The target is AF_0307, an uncharacterized protein from Archaeoglobus fulgidus: GSAVDYILEKNFGDRFVKKEFKLWPYYENIKEVIKWIENESDAVAFSSHTARLFDSTLLERRGIKIIPIIFVRHPIIRIHSAYHYERKQVDIFRPGPVIARNTDFKGYVEIRLAIPRQEFNVSNFHVFRLADMLHGEKNMKPLEKALIALKRLPFIGLVEEFEKSMTKLEETVREYFPEFKASVIRTNVQFSPDMPLEERLKIIKNEVGKDFYKKLMEINEEDMVLWEKVVDMYKEGF

The starting binder is a nanobody: EVQLLESGGGEVQPGGSLRLSCAASGFTFSDYSISWYRQAPGKQREWVSVISSGGSTWYAESVKGRFTISRDNAKNTLYLQMSSLRAEDTAVYYCAKLAFTKGKTIFDYWGQGTLVTVKP

A model of the two together, with the target as the first chain:
Amino acid sequence: GSAVDYILEKNFGDRFVKKEFKLWPYYENIKEVIKWIENESDAVAFSSHTARLFDSTLLERRGIKIIPIIFVRHPIIRIHSAYHYERKQVDIFRPGPVIARNTDFKGYVEIRLAIPRQEFNVSNFHVFRLADMLHGEKNMKPLEKALIALKRLPFIGLVEEFEKSMTKLEETVREYFPEFKASVIRTNVQFSPDMPLEERLKIIKNEVGKDFYKKLMEINEEDMVLWEKVVDMYKEGF
Amino acid sequence: EVQLLESGGGEVQPGGSLRLSCAASGFTFSDYSISWYRQAPGKQREWVSVISSGGSTWYAESVKGRFTISRDNAKNTLYLQMSSLRAEDTAVYYCAKLAFTKGKTIFDYWGQGTLVTVKP
Repeated sequence: GSAVDYILEKNFGDRFVKKEFKLWPYYENIKEVIKWIENESDAVAFSSHTARLFDSTLLERRGIKIIPIIFVRHPIIRIHSAYHYERKQVDIFRPGPVIARNTDFKGYVEIRLAIPRQEFNVSNFHVFRLADMLHGEKNMKPLEKALIALKRLPFIGLVEEFEKSMTKLEETVREYFPEFKASVIRTNVQFSPDMPLEERLKIIKNEVGKDFYKKLMEINEEDMVLWEKVVDMYKEGF
Repeated sequence: EVQLLESGGGEVQPGGSLRLSCAASGFTFSDYSISWYRQAPGKQREWVSVISSGGSTWYAESVKGRFTISRDNAKNTLYLQMSSLRAEDTAVYYCAKLAFTKGKTIFDYWGQGTLVTVKP
């Protein structure tokens, strides 16, 4: 997210680059992402909303170590935050912003579920993105792939435990960049960490109604499993 | 039992108009988004349009500006007003209810379809 981009920019300056890619098809996406990483010979940090995850051994065999920086968040909170973020965008071409500006939150979810290849934006988003690490495993279910990916990742952040996540990010990155500092973000209140998670969920439940909220939870149940695993990891001192 | 019944199909000249209807029963129609899909012979089913429970609409690029989706919640009926019809619009048209089973299925319920033929 923008907080991580801020941290990367502060630490790496001109060696931090951003780029966006076509999401489909998968293999063309990762081909372009790998080419980007290789061609940006002076860069050490890369940010993209549309780069898909792949098996890091593809680049390790070429002498490039990849540390994916991935955060998970309570799935309902993530979707609601995405809606409000997209409502603020002035973009008139991409479906997300246009839909968000012209609907309430319930309508945003309903329309995105109906549009082909957009349902992952409101249904099991984190599982969809993490499962890409094992994209070639055609007989494995998406949640299984995501849980294996979770175990293989050198870092996973939890938005609800942002300060602990920043400490772990520093530990992970300092193996390669000893001067790396994520603590600069702790004085930045871009996130609104003051409201408890349960209170935020209650507000959303009241906004969309009890029956729709139950449905929204149902279409995100794999993301709930994934999120609860990460929550448990952070409680146990991961 | 959820039922969706499409009607209003037929033959039409290029540039002509048709209005499709989808009669719904077995669920609280006003609480759900409903979509139109179509399937031409030998092709995969493609999404055409959606109307949310609150009445907001979205269209596939191929029909934007030519088709209008609407709903009448008092009659439990979904409509698709088609105008400026082209040969490419020839297909069986289906309405579909947004699915909510076990967190994975987007659409579980489909109508039987109604055929629209646009003459060459």

The site is mostly helical. The nanobody's CDR2 covers target Pro95, Val98, Ile99, Ile111 and Ile115 and hydrogen-bonds to Glu110, while CDR3 reaches target Leu113, Glu119 and Lys215. Numbering is sequential along each chain and follows no antibody scheme.

All structures and outcomes here are computed predictions, untested by experiment. Each design mutates the parent sequence, meaning the best binder so far.

## Design 1: position 100

Binder Phe100 rests against target Lys215. Does mutating phenylalanine 100 to glutamate compromise binding?

Result: Yes, predicted binding is far worse, and the parent sequence stays. Glu100 forms a salt bridge with Lys215, but binder contacts elsewhere are lost. The charge pair seems a poor substitute for an aromatic ring.

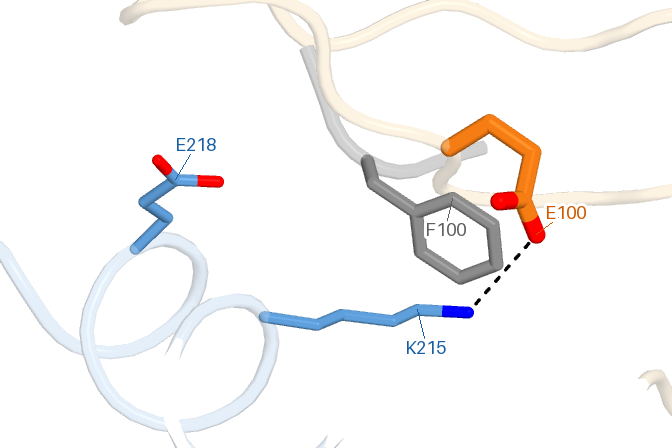
Phenylalanine 100 to glutamate near target Lys215 and Glu218, with the old side chain gray, the new one orange and target residues blue. Here and below, any dashes link polar atoms that lie close in one sampled model; only those that persist from model to model count as bonds in the text.

## Design 2: position 100

Would mutating phenylalanine 100 to tyrosine, again beside target Lys215, disrupt binding?

Result: No, it enhances predicted binding and is carried forward. Tyr100 touches target Leu113 and Ile219 as well as Lys215, so the ring probably sits more snugly between the helices.

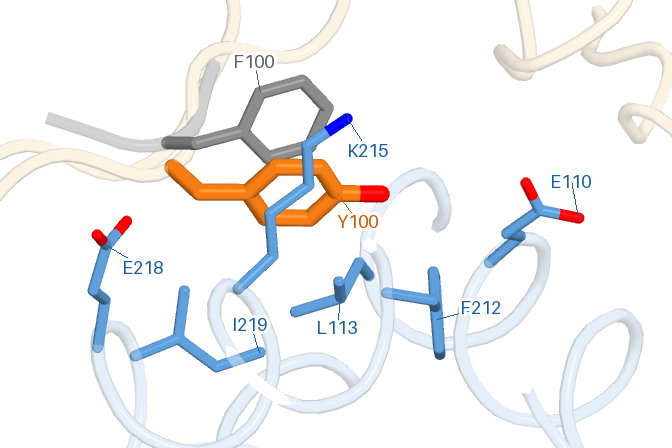
Phenylalanine 100 to tyrosine, with target Leu113, Lys215 and Ile219.

## Design 3: position 102

Binder Lys102 has no stable partner on the target. With lysine 102 to arginine, does the binder hold on any differently?

Result: Not really; the prediction is about the same, and the parent sequence stays. Arg102 gains a salt bridge with target Glu221, perhaps too exposed to water to add much.

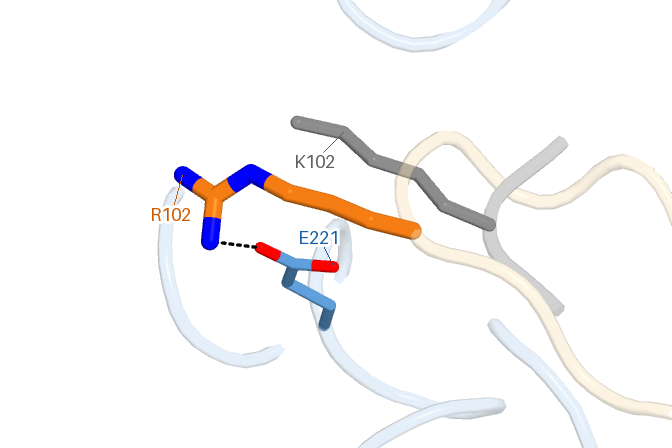
Lysine 102 to arginine, with target Glu221.

## Design 4: positions 58 and 107

Binder Trp58 covers target Pro95, Val98, Ile99, Ile111 and Ile115, while binder Phe107 grazes target Ala114. Is it true that tryptophan 58 to leucine with phenylalanine 107 to valine leaves binding unaffected?

Result: No, predicted binding drops sharply, and neither is kept. The binder shifts, Leu58 reaches only target Ile99 and Ile111, and Val107 makes no lasting contact. Poorer coverage of the hydrophobic patch is a plausible cause, though the mutations are not separated.

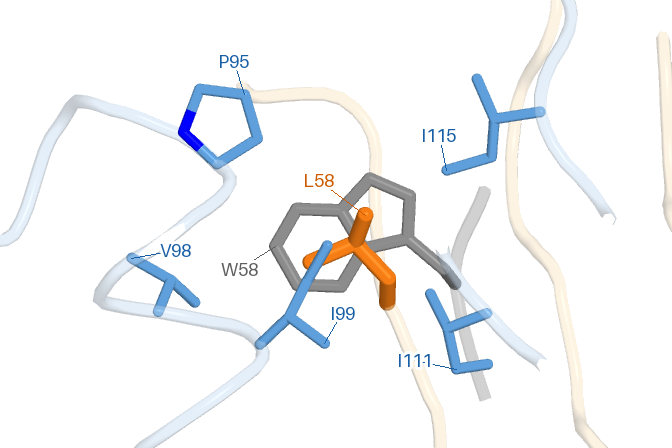
Tryptophan 58 to leucine, with target Pro95, Val98, Ile99, Ile111 and Ile115.

## Design 5: positions 33 and 58

Binder Ser33 touches target Glu110, and binder Trp58 spans the hydrophobic patch. Does serine 33 to asparagine with tryptophan 58 to valine strengthen, weaken or preserve binding?

Result: It weakens it greatly, by this estimate, and the parent sequence stays. The binder cannot be placed reliably, so contacts offer no explanation. Valine may be too small for the patch, but Asn33 could also contribute.

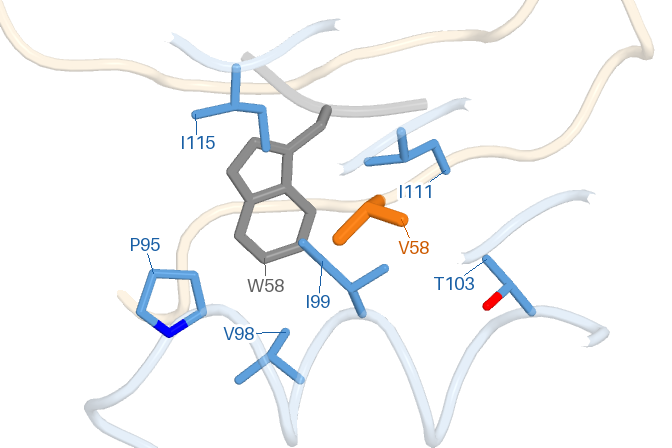
Tryptophan 58 to valine, with target Pro95, Ile99, Ile111 and Ile115.

## Design 6: position 100

Binder Tyr100 lies against target Leu113, Lys215 and Ile219. Does tyrosine 100 to histidine compromise binding?

Result: Yes, severely in the prediction, so tyrosine stays. The binder's placement is too uncertain to read contacts from. A smaller, more polar ring may suit these largely nonpolar neighbors less well than phenylalanine or tyrosine.

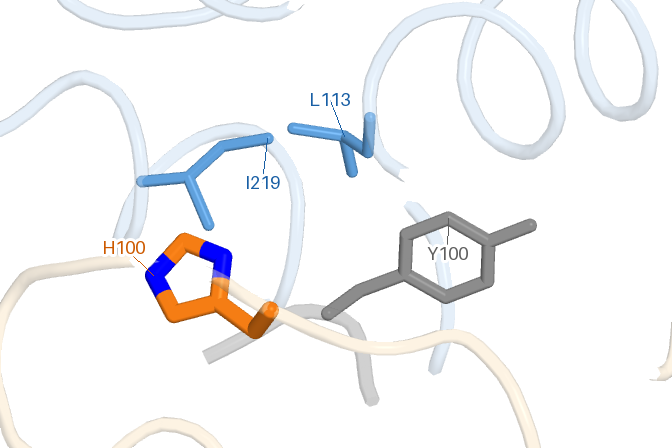
Tyrosine 100 to histidine near target Leu113 and Ile219, with the old binder overlaid on the new pose.

## Design 7: positions 58 and 107

Binder Trp58 occupies the hydrophobic patch, and Phe107 only brushes target Ala114. Would tryptophan 58 to tyrosine with phenylalanine 107 to tyrosine disrupt binding?

Result: No, modelled binding improves, and both enter the parent sequence. Tyr58 touches the same target residues as tryptophan, while Tyr107 has no consistent contact. The contacts do not explain the gain, and neither mutation can be credited alone.

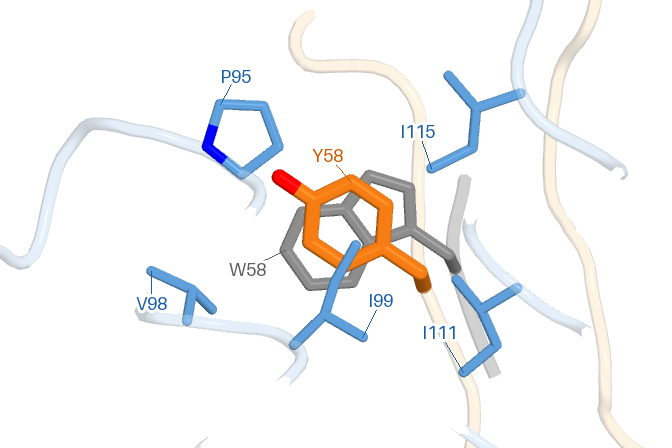
Tryptophan 58 to tyrosine, with target Pro95, Val98, Ile99, Ile111 and Ile115.

## Design 8: positions 53 and 100

Binder Ser53 hydrogen-bonds to target Glu110 through backbone and side chain, while binder Tyr100 meets target Leu113, Lys215 and Ile219. With serine 53 to lysine and tyrosine 100 to methionine, does the binder hold on differently?

Result: Yes, its predicted hold is far weaker, and neither is kept. The binder shifts, and Lys53 trades the hydrogen bonds for a salt bridge with target Asp104. Met100 touches a broader surface, adding target Val109, Phe212 and Leu216. Losing the hydrogen bonds, the ring or both probably outweighs these gains.

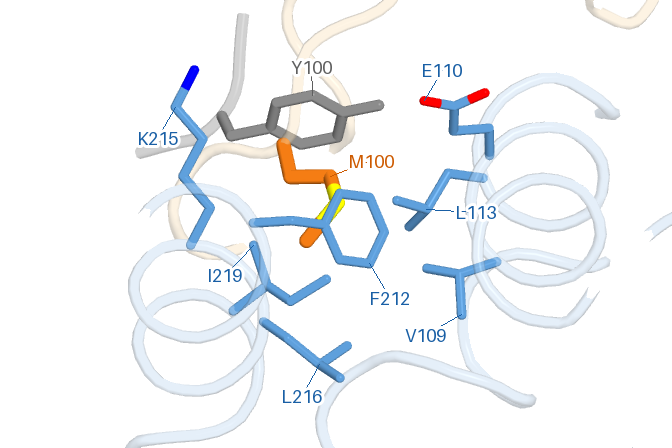
Tyrosine 100 to methionine, with target Val109, Leu113, Phe212, Lys215, Leu216 and Ile219.

## Design 9: position 102

Binder Lys102 now skims target Glu218 and Glu221. Is it true that lysine 102 to phenylalanine leaves binding unaffected?

Result: Yes, predicted binding is essentially unaffected, and lysine stays. Phe102 leans on target Ile219 and Glu222. Since lysine, arginine and phenylalanine fare alike, this position appears tolerant.

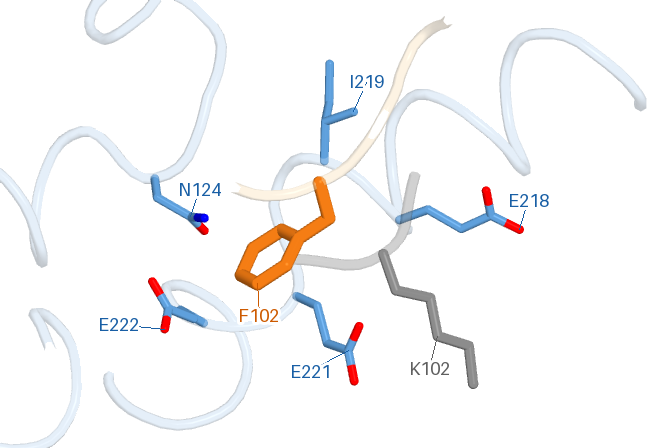
Lysine 102 to phenylalanine, with target Glu218, Ile219, Glu221 and Glu222.

## Design 10: positions 33 and 35

Binder Ser33 and Ser35 lightly touch target Glu110 and Ala114, respectively. Does serine 33 to glycine with serine 35 to isoleucine strengthen, weaken or preserve binding?

Result: It weakens it, by this estimate, and the parent sequence stays. Ile35 settles against target Ala114, Gly33 remains marginal, and binder Ser52 loses contact with target Glu110. Glycine's flexibility or isoleucine's bulk could be responsible.

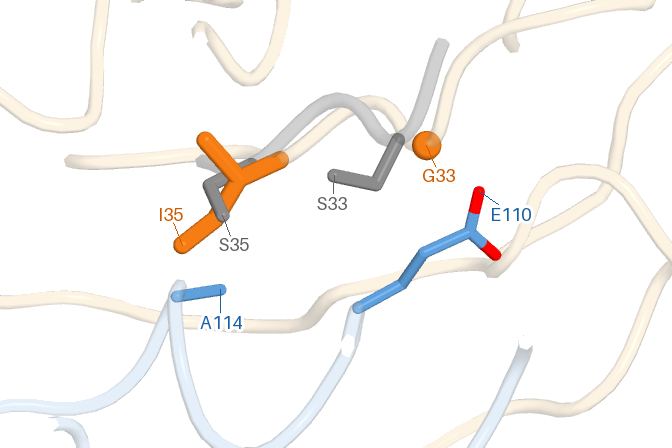
Serine 35 to isoleucine and serine 33 to glycine, with target Glu110 and Ala114.

## Design 11: positions 33 and 106

Binder Ser33 just reaches target Glu110, and binder Ile106 contacts target Leu113. Does serine 33 to alanine with isoleucine 106 to tryptophan compromise binding?

Result: No, it is a predicted improvement, and both are carried forward. Ala33 sits against target Glu110, while Trp106 spans target Leu113, Glu119 and Ile219. Closer packing at either position may explain the gain.

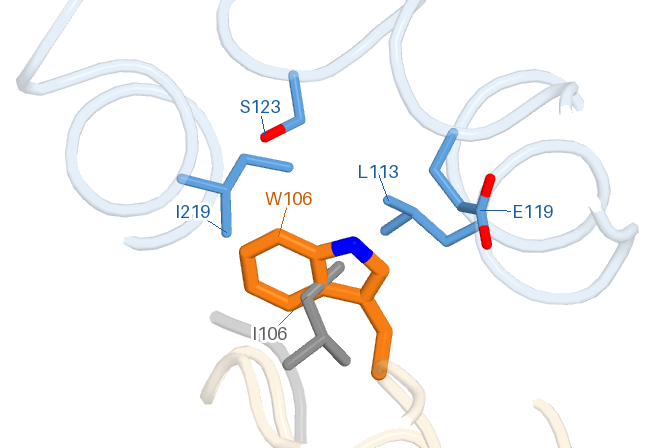
Isoleucine 106 to tryptophan, with target Leu113, Glu119, Ser123 and Ile219.

## Design 12: position 106

Binder Trp106 lies across target Leu113, Glu119 and Ile219. Would tryptophan 106 to valine disrupt binding?

Result: No, predicted binding looks undisturbed, though the parent sequence keeps tryptophan. Val106 has no persistent contact, while the backbone of binder Gly103 gains a hydrogen bond to target Ser123. Either the loop compensates or the large ring contributes little, which would point toward Ala33 in the previous gain.

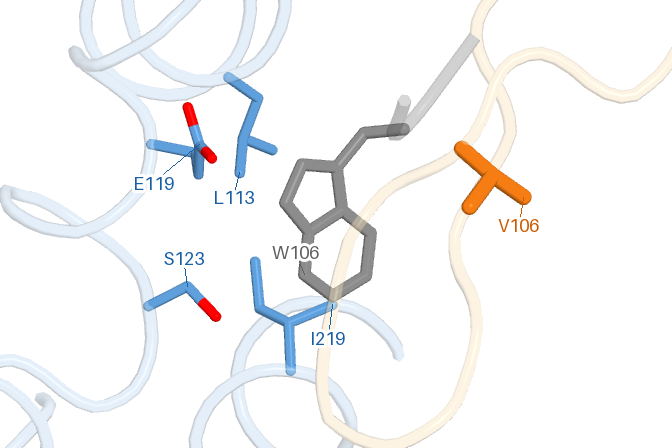
Tryptophan 106 to valine, with target Leu113, Glu119, Ser123 and Ile219.

## Design 13: positions 58 and 98

Binder Tyr58 covers target Pro95, Ile99, Ile111 and Ile115, and binder Leu98 meets target Glu110 and Leu113. Is it true that tyrosine 58 to tryptophan with leucine 98 to phenylalanine leaves binding unaffected?

Result: No, computed binding falls steeply, and neither is kept. Trp58 covers the patch, but Phe98 retains only target Leu113, and binder Tyr107 loses target Ala114. Because earlier parent sequences accommodate Trp58, crowding by Phe98 is a reasonable but unproven explanation.

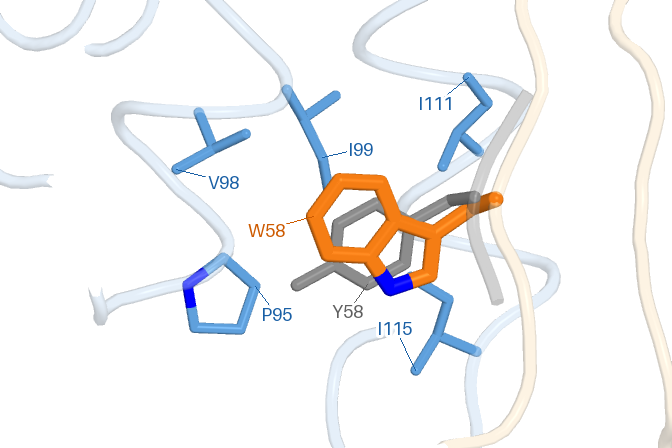
Tyrosine 58 to tryptophan, with target Pro95, Val98, Ile99, Ile111 and Ile115.

## Design 14: positions 31 and 56

The backbone of binder Asp31 hydrogen-bonds to target Lys106. Binder Ser56 hydrogen-bonds to the backbone of target Asn102 and touches Thr103. Does aspartate 31 to glutamine with serine 56 to methionine strengthen, weaken or preserve binding?

Result: It is predicted to weaken it, and the parent sequence stays. Gln31 only grazes target Glu110, while Met56 lies along target Asn102, Thr103 and Ile111. Both hydrogen bonds disappear, and the added packing apparently cannot replace them.

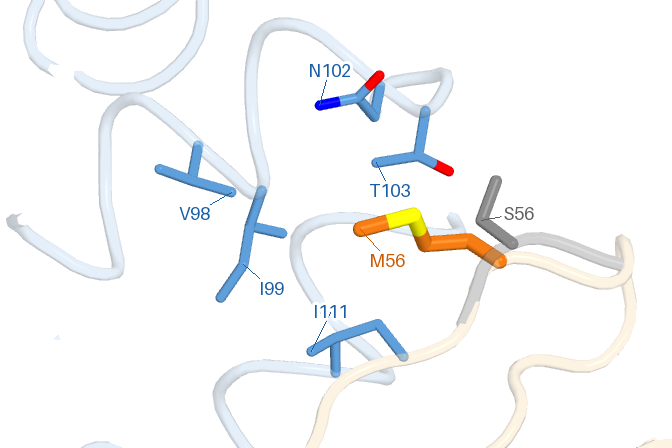
Serine 56 to methionine, with target Asn102, Thr103 and Ile111.

## What the target favors

The best overall is design 11, predicted to be far better than the start: EVQLLESGGGEVQPGGSLRLSCAASGFTFSDYAISWYRQAPGKQREWVSVISSGGSTYYAESVKGRFTISRDNAKNTLYLQMSSLRAEDTAVYYCAKLAYTKGKTWYDYWGQGTLVTVKP

It carries serine 33 to alanine, tryptophan 58 to tyrosine, phenylalanine 100 to tyrosine, isoleucine 106 to tryptophan and phenylalanine 107 to tyrosine.

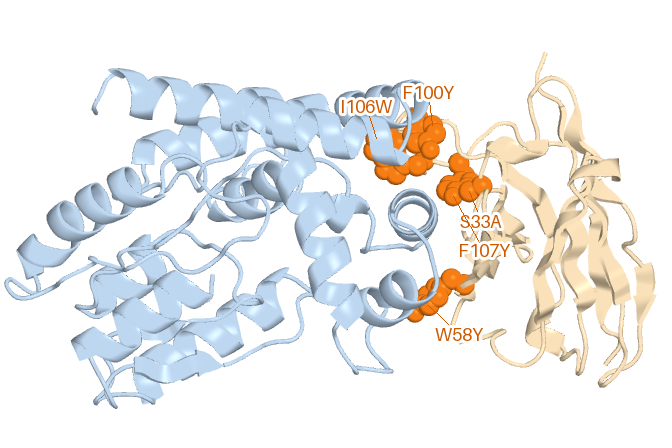
The final complex, with the target pale blue, the binder pale orange and side chains that differ from the start as orange spheres.

The predictions favor two aromatic anchors on the binder. Tyr100, which ends up against target Phe212, Lys215 and Ile219, has the clearest support, from single mutations. Tyr58 covers target Pro95, Ile99, Ile111 and Ile115, though its evidence comes only from paired mutations.

Between these anchors, paired results suggest keeping Ala33 and Leu98 against target Glu110 and preserving the hydrogen bonds from binder Asp31, Ser53 and Ser56. Binder positions 102 and 106 accept quite different side chains.

The predictions disfavor glutamate or histidine at binder position 100, along with combinations that put a smaller aliphatic residue at 58 or a bulkier residue at 35, 53, 56 or 98. They give no reason to trade an aromatic anchor or an existing hydrogen bond for a salt bridge or additional contacts.